# An antibody Fv against prefoldin subunit alpha

The target is prefoldin subunit alpha from Parvarchaeum acidophilus.

Target sequence: MEIDEEKLSNQLMEIEYIRRELENYVNALNSLQATQDNIARALDGLSGLKSNNDILIPYAQDIFIKGMIKEVDTALVGIGSGIFKSFSFKELKDKLEKDFSEVSENINSIASTIQSLQERGAKLEEEANKLYESYQSSLR

Starting Fv, numbered sequentially along each chain: VH: EVQLVQSGRGLVRPGGSLRLSCAASGFTFSLYSMSWVRQGPGMGLEWVSTISKSGDKTYYVDSVKGRFTISRDNSKDTLFLHMTSLRAEDTAVYYCAKNRSVFGIINTLDSWGQGTLVTVSS VL: DIVMTQSPSTLSASVGDRVTITCRASQSILFAVAWYQQKPGKAPKLLMYKASTLHTGVPSRFSGSGSGTEFTLTISSLQTDDFATYYCQKALGFPITFGPGTKVEIK

Backbone model:
């Protein structure tokens, strides 16, 4: 029996490509999950804000000064390109809930892609192992 | 940052048993196959065992087949080597290692634990 | 099983020397060779894989070549940090097999 070294080499290259894509998508998934967690914490924090509560204002690394929440009606929110817009807390909550939903959809899409890549890679691995085992047998 | 931190017992009599563990962090453990490699005193590297990412496939060097069992717990990001019927020639530093590849046909070991000395003597 | 051999077993060199280590497989392993560096009392470190691809963080003075049955690791200008033992490895399929090692010593 004679192995097609070109075919085996091409399969190994494709497996390497799938490995790279899996790592990229897994890293993206982890980043999106961290973003979703941050949005959830921001939503939880909104319900706990009260006027006249004491807060700590970051002044410099490891240094805080005391402040007080003057108003709990509005917040300045970055909307891109260094621009900030005033949002009511109701508007901010609605925005954060929408952002959470959009991130959740992206998480689901990426999870599906990861599963597809894993299935395709496992199939190629099985085919490459069979071809290599046949090659090893022929060299006895 | 990928880290593999090993623990386990290091001294046993011939015929005895020992279980090595390797705790993983800094990567998605369940995505990669994992290996054990050993090195006897003054000796080169010898591959011992590999386990697939799901744990459904295991591979062993002939000298340990039937005596060693590789396993993993993907919920705890932990790799294990259960060694039984230990012999003097099993005395070595045992390293756990992460396969660079997700799939088992190419077996390059891109991260290594600190090693666990296993001494088998009376 | 595919046997991996290395030459030389020991190599004496001075800082700045060009050093070449050869690894041979008893049968073709295509491009599937990896190289490891190990210092006494330390775990091995991956240097190169796929014969010529440098692992992340490895200095560019390391290079590799070869395919099929003969592979080389080259250090273009030896540094004091490079005195170590070097292992090649068959990465294709199972069993995983290492070469016997090449010890690079100070002259």
């Amino acid at each position: 029996m004679e192995i097609d070294e070109e075919k085996l080499s091409n399969q190994l290259m494709e497996i390497e490509y799938i490995r790279r894509e899996l790592e990229n998508y897994v890293n993206a998934l982890n980043s999106l999950q961290a973003t979703q967690d941050n949005i959830a914490r921001a939503l939880d924090g909104l319900s706990g804000l009260k006027s006249n509560n004491d807060i700590l204002i970051p002044y410099a690394q490891d240094i805080f000064i005391k402040g007080m929440i003057k108003e709990v009606d509005t917040a300045l929110v970055g909307i891109g390109s260094g621009i900030f817009k005033s949002f009511s807390f109701k508007e901010l909550k609605d925005k954060l809930e929408k952002d959470f939903s959009e991130v959740s959809e992206n998480i689901n899409s990426i999870a599906s892609t990861i599963q597809s890549l894993q299935e395709r890679g496992a199939k190629l691995e099985e085919e490459a192992n069979k071809l290599y085992e046949s090659y090893q047998s022929s060299l006895r | 940052e990928v880290q593999l931190v090993q623990s386990g017992r290091g001294l046993v009599r011939p015929g005895g048993s020992l279980r090595l563990s390797c705790a993983a962090s800094g990567f998605t453990f369940s995505l990669y196959s994992m290996s054990w490699v050993r090195q006897g005193p003054g000796m080169g590297l010898e591959w011992v065992s590999t386990i697939s990412k799901s744990g459904d496939k295991t591979y062993y060097v002939d000298s340990v087949k039937g005596r060693f069992t590789i396993s993993r717990d993907n919920s705890k990001d932990t790799l294990f080597l259960h060694m039984t019927s230990l012999r003097a020639e099993d005395t070595a530093v045992y390293y756990c290692a992460k396969n660079r590849s997700v799939f088992g046909i190419i077996n390059t070991l891109d991260s290594w634990g600190q090693g666990t000395l296993v001494t088998v003597s009376s | 099983d595919i046997v991996m051999t290395q030459s030389p077993s020991t190599l004496s060199a001075s800082v700045g020397d060009r050093v070449t280590i050869t690894c041979r497989a008893s049968q073709s392993i295509l491009f599937a060779v990896a190289w490891y560096q190990q210092k006494p009392g330390k775990a091995p470190k991956l240097l190169m894989y796929k014969a010529s691809t440098l692992h992340t963080g490895v200095p560019s003075r390391f290079s590799g070549s070869g395919s099929g049955t003969e592979f080389t690791l080259t250090i273009s200008s030896l540094q004091t940090d490079d005195f170590a033992t070097y292992y090649c490895q068959k990465a294709l399929g199972f069993p995983i097999t290492f070469g016997p090692g090449t010890k690079v010593e100070i002259k």

All structures and outcomes here come from computed predictions of the interface, not from measurements.

## The heavy-chain loops

Round 1. Would you expect heavy-chain L31Y in CDR-H1, together with V102E in CDR-H3, to loosen this binder's hold on the target?

Result: No, the predicted hold tightens. Heavy-chain L31 only grazes target V26 and Q118, whereas the larger tyrosine rests against Q118. Heavy-chain position 102 moves from target R19 to L22, and heavy-chain S101 takes its place against R19. The new glutamate shows no salt bridge to that arginine, and heavy-chain Y32 loses a hydrogen bond to target E23, so better packing may be the explanation. Neither substitution can be credited alone, and both enter the parent sequence, the best design so far.

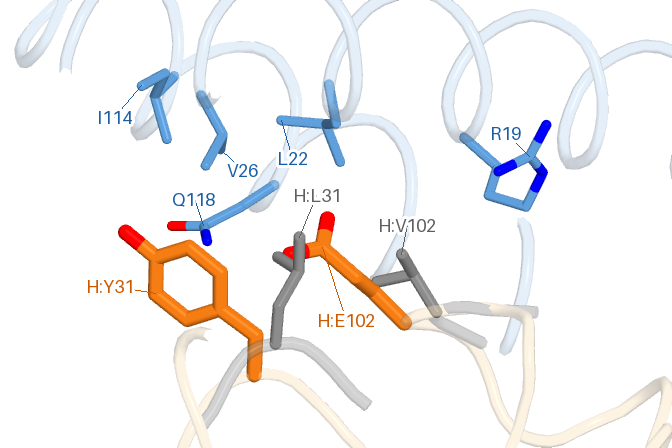
Heavy-chain L31Y and V102E near target R19, L22, V26, I114 and Q118, with old side chains gray, new ones orange and target residues blue. Here and below, any dashes link polar atoms that lie close in one sampled model; the text counts only contacts that most of the models share.

## CDR-L3 and CDR-H3

Round 2. Judge the light-chain L92I variant, in CDR-L3: does binding to the target drop?

Result: No, predicted binding holds steady. The leucine lies against target L12 and Y132 and makes a backbone hydrogen bond to Y132. Isoleucine keeps only the packing with Y132, yet a hydrophobic side chain of the same size appears to serve about as well. The parent sequence keeps leucine.

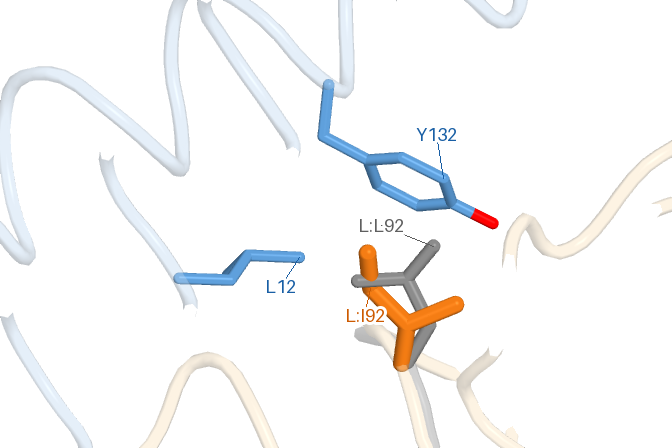
Light-chain L92I beside target L12 and Y132.

Round 3. How would you characterise the binding outcome of heavy-chain S101R with light-chain L92V?

Result: Severely impaired binding is predicted. In the parent sequence, heavy-chain S101 meets target R19, and light-chain L92 meets target L12 and Y132. The variant cannot be placed reliably on the target, so its contacts are unknown. A bulky positive residue beside R19 could clash or repel, and valine shortens a hydrophobic side chain, but the two effects cannot be separated. Neither substitution is kept.

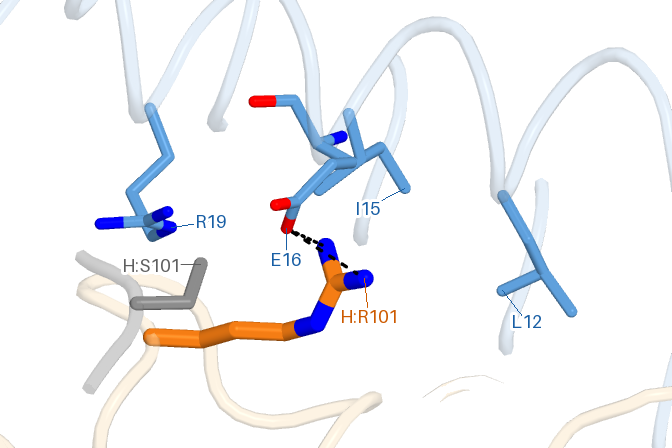
Heavy-chain S101R with target L12, I15, E16 and R19.

Round 4. Is light-chain A91S an upgrade over the parent sequence for binding?

Result: No, it is predicted to be a sideways move. Neither alanine nor serine makes a lasting target contact from this CDR-L3 position, so the added hydroxyl probably has little to offer. Elsewhere, heavy-chain Y31 gains target V26, while contacts with target Y132 and Y135 are lost. Alanine stays.

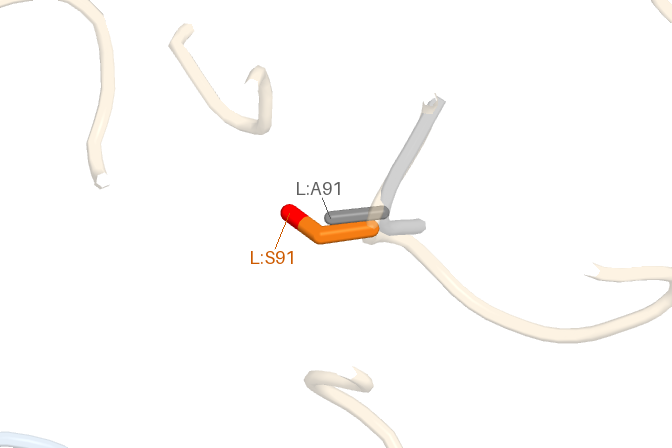
Light-chain A91S, with no target residue near enough to be drawn.

Round 5. Would you expect light-chain L92A to loosen the hold on the target?

Result: Yes, the modelled hold loosens sharply. Alanine retains both the packing and the backbone hydrogen bond with target Y132 but no longer reaches L12, and heavy-chain Y31 leaves target Q118. Isoleucine also gives up L12, with no evident penalty, so that loss alone cannot explain the drop. Hydrophobic bulk at this position may matter more than any single contact. Leucine stays.

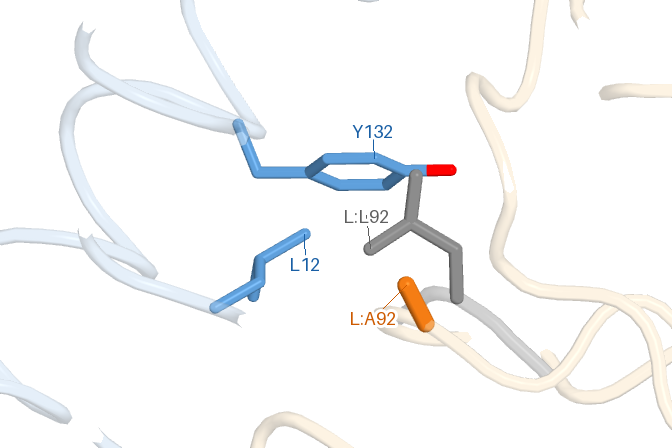
Light-chain L92A beside target L12 and Y132.

Round 6. Judge the heavy-chain R100S variant, in CDR-H3: does binding drop?

Result: No, predicted binding climbs. The arginine forms a salt bridge with target E16, but it also presses against target R19, another positive charge. Serine gives up the bridge and only brushes R19. Relief from repulsion or crowding plausibly outweighs the lost ion pair. Meanwhile, heavy-chain T28 gains a hydrogen bond to target N30, and heavy-chain Y31 shifts from target Q118 to V26. R100S joins the parent sequence.

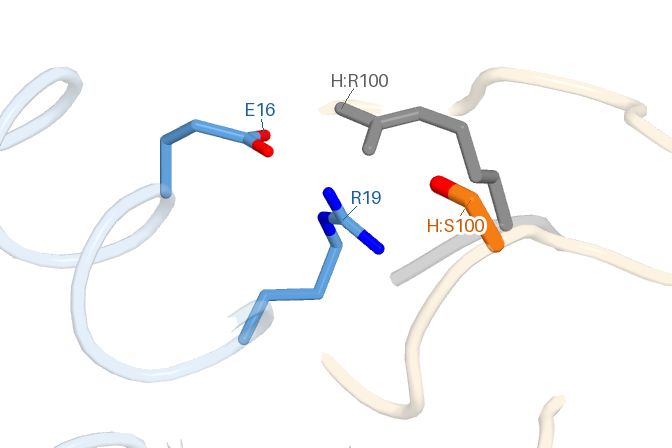
Heavy-chain R100S beside target E16 and R19.

Round 7. What binding outcome would you assign to heavy-chain S101D with F103L?

Result: Greatly impaired binding is expected. In the parent sequence, heavy-chain S101 touches target R19, while the F103 ring lies among target residues including I15, I18, L22 and G121. The variant yields no dependable bound structure. Aspartate might seem a natural partner for R19, and leucine may fill the ring's space poorly, but either substitution could be responsible. Both are dropped.

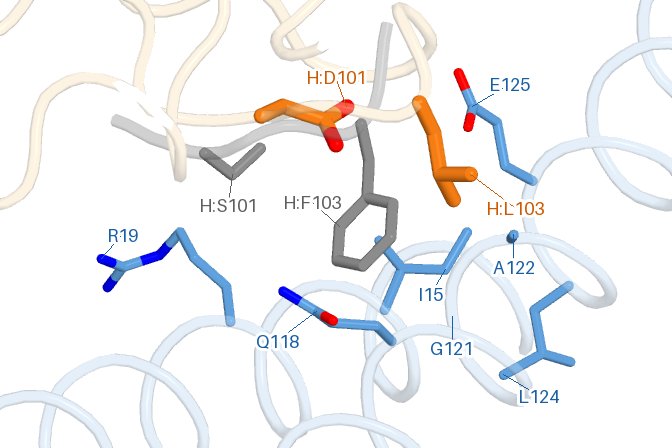
Heavy-chain S101D and F103L, laid onto the parent's pose, near target I15, R19, G121, A122 and E125.

Round 8. Is heavy-chain S101V with I105S an upgrade over the parent sequence?

Result: No, it is a steep predicted downgrade. Heavy-chain I105 nestles among target L12, I15, E125, A128, N129 and Y132, and a small polar serine would probably leave that space underfilled. Valine also removes the serine hydroxyl next to target R19. With no trustworthy placement of the variant, these remain inferences, and neither substitution can be singled out. The parent sequence stands.

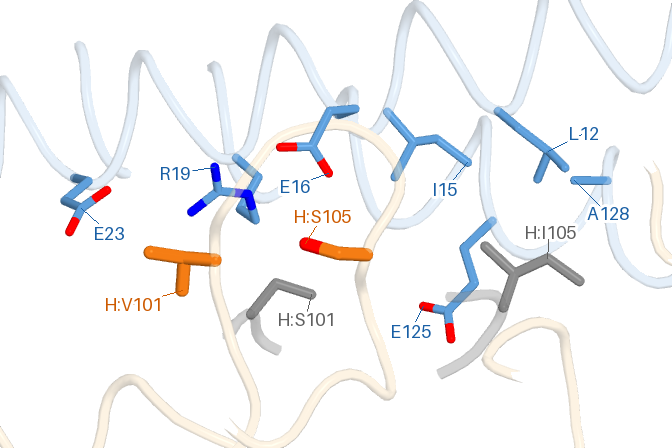
Heavy-chain S101V and I105S, laid onto the parent's pose, near target L12, I15, R19, E125 and A128.

## CDR-H1 and CDR-L1

Round 9. Would you expect heavy-chain T28M with light-chain A32E to loosen the binder's hold?

Result: No, the computed hold tightens. In CDR-H1, threonine's hydrogen bond to target N30 gives way to methionine lying along V26, L29 and N30, a partly hydrophobic stretch of helix that should suit a long, flexible side chain. In CDR-L1, alanine has no stable contact, and glutamate only skims target L12. Heavy-chain I105 also gains a backbone hydrogen bond to target E125, while losing Y132. Methionine has the more obvious role, but it is not tested alone. Both substitutions are carried forward.

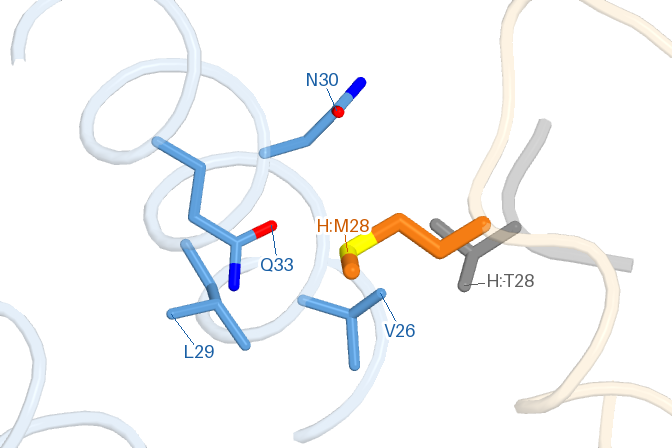
Heavy-chain T28M beside target V26, L29, N30 and Q33.

Round 10. Judge the light-chain F31D variant: does binding to the target fall?

Result: No, it stays about level in the prediction. The CDR-L1 phenylalanine covers target S9, L12 and M13, whereas aspartate keeps no persistent contact. Gains elsewhere may compensate: heavy-chain I105 recovers target Y132, and light-chain Y49 forms a hydrogen bond to target R19. A well-packed ring can apparently be dispensable. The parent sequence retains phenylalanine.

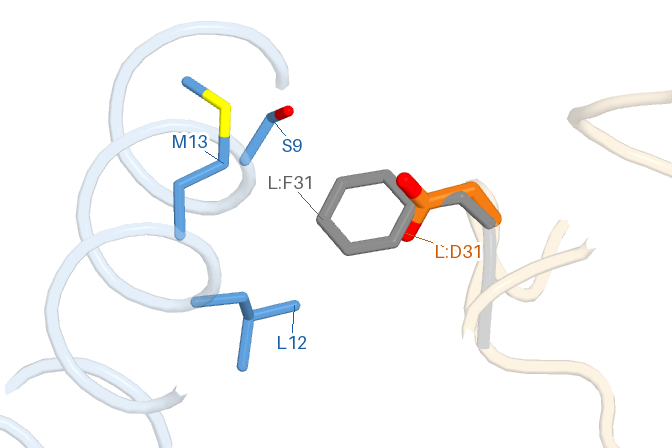
Light-chain F31D beside target S9, L12 and M13.

## Around the heavy-chain aromatic residues

Round 11. How would you characterise binding after heavy-chain Y32T and S100T?

Result: Impaired binding is predicted. The CDR-H1 tyrosine lightly touches target E23 and V26, and threonine loses that touch. At heavy-chain position 100, serine and threonine both just graze target R19. These direct changes are small, but heavy-chain I105 also loses its backbone hydrogen bond to target E125, suggesting that the pair alters how CDR-H3 sits. Neither is kept.

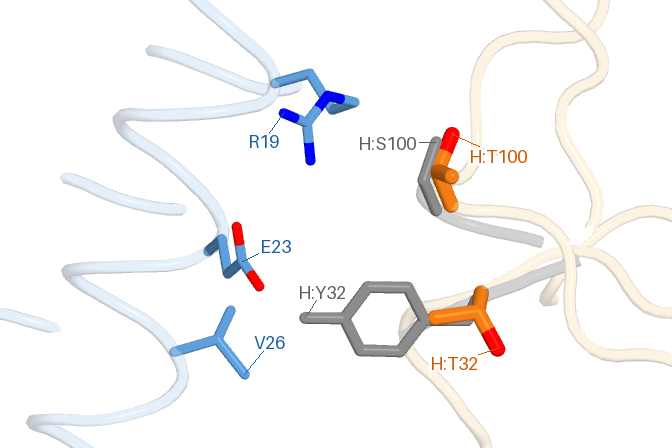
Heavy-chain Y32T and S100T near target R19, E23 and V26.

Round 12. Is heavy-chain Y32F with light-chain L30S an upgrade for binding?

Result: No, the prediction is a sideways move. Phenylalanine preserves the ring and a glancing contact with target V26. In CDR-L1, leucine's packing against target E5, L8 and Y135 is exchanged for a serine hydrogen bond to S9. Heavy-chain I105 and I106 both leave target L12, and I106 picks up target E16 and R19. Gains and losses seem to balance, and the parent sequence is unchanged.

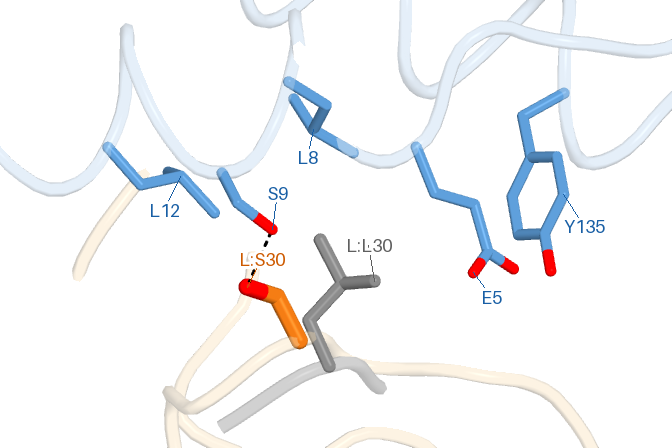
Light-chain L30S with target E5, L8, S9, L12 and Y135.

Round 13. Would you expect heavy-chain Y32S with E102G to loosen the hold?

Result: Yes, the predicted hold loosens. Serine loses the tyrosine's faint contacts with target E23 and V26. Glycine removes the hydrogen bond and packing that the glutamate now makes with target Q118, and it may make CDR-H3 more flexible. As in round 11, the backbone hydrogen bond from heavy-chain I105 to target E125 disappears. Both variants lack a ring at heavy-chain position 32, which suggests a supporting role for it, though each carries a second substitution. This pair is also dropped.

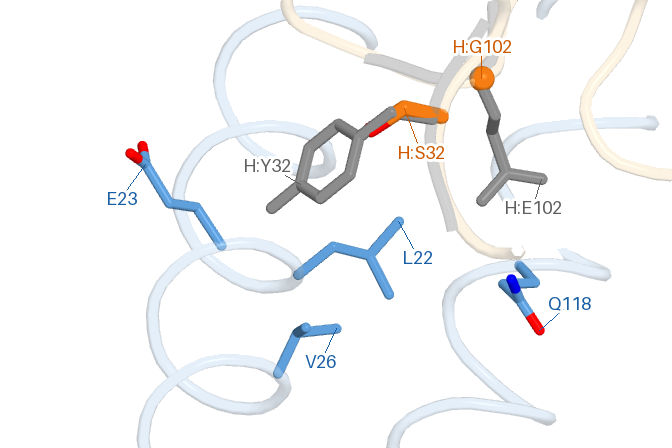
Heavy-chain Y32S and E102G near target L22, E23, V26 and Q118.

Round 14. Judge the heavy-chain F103I variant: does binding drop?

Result: Yes, predicted binding drops. Phenylalanine spans target I15, I18 and L22 on one helical stretch and G121 and E125 on another. Isoleucine keeps I15, G121 and E125 but loses I18 and L22. Because this substitution comes alone, it suggests that the site needs the ring's reach and shape as well as hydrophobicity. Phenylalanine stays.

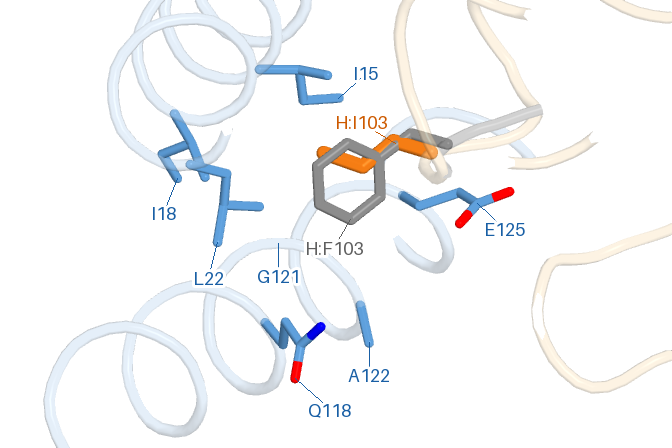
Heavy-chain F103I among target I15, I18, L22, G121 and E125.

## The whole interface

The best design is the parent sequence from round 9, carrying heavy-chain T28M, L31Y, R100S and V102E with light-chain A32E. It is predicted to bind far better than the starting Fv, and its interface is modelled with confidence.

Final design: VH: EVQLVQSGRGLVRPGGSLRLSCAASGFMFSYYSMSWVRQGPGMGLEWVSTISKSGDKTYYVDSVKGRFTISRDNSKDTLFLHMTSLRAEDTAVYYCAKNSSEFGIINTLDSWGQGTLVTVSS VL: DIVMTQSPSTLSASVGDRVTITCRASQSILFEVAWYQQKPGKAPKLLMYKASTLHTGVPSRFSGSGSGTEFTLTISSLQTDDFATYYCQKALGFPITFGPGTKVEIK

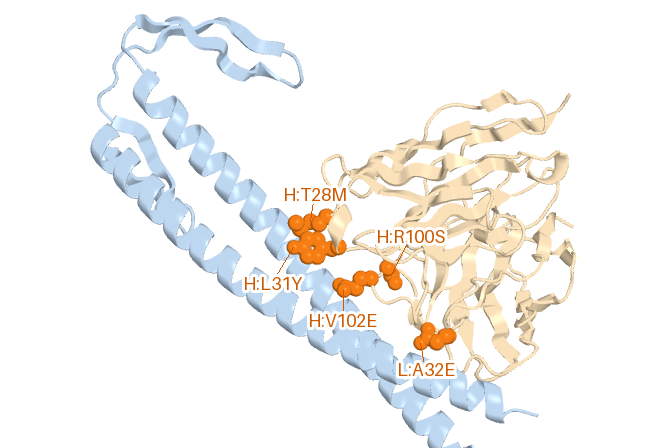
The final complex, with the target pale blue, the binder pale orange and side chains that differ from the start as orange spheres.

What, then, does this target want? The predictions favor a hydrophobic CDR-H3 laid across its helices. Heavy-chain F103 supplies a ring that reaches target I18 and L22, heavy-chain I105 and I106 cover target L12 and I15, and the loop's backbone forms hydrogen bonds to target E125. Light-chain position 92 does best with a bulky aliphatic residue, leucine or isoleucine, against target Y132.

Near target R19, the predictions favor small, neutral serines at heavy-chain positions 100 and 101, although 101 is only ever changed alongside another position. Paired substitutions also support heavy-chain M28 and Y31 around target V26, heavy-chain E102 at target Q118, and an aromatic residue at heavy-chain position 32. Light-chain positions 30, 31 and 91 appear more forgiving.

The predictions argue against placing arginine beside target R19, shrinking light-chain L92 to alanine, or trading the heavy-chain F103 ring for an aliphatic side chain. With less certainty, they also disfavor making heavy-chain I105 small and polar.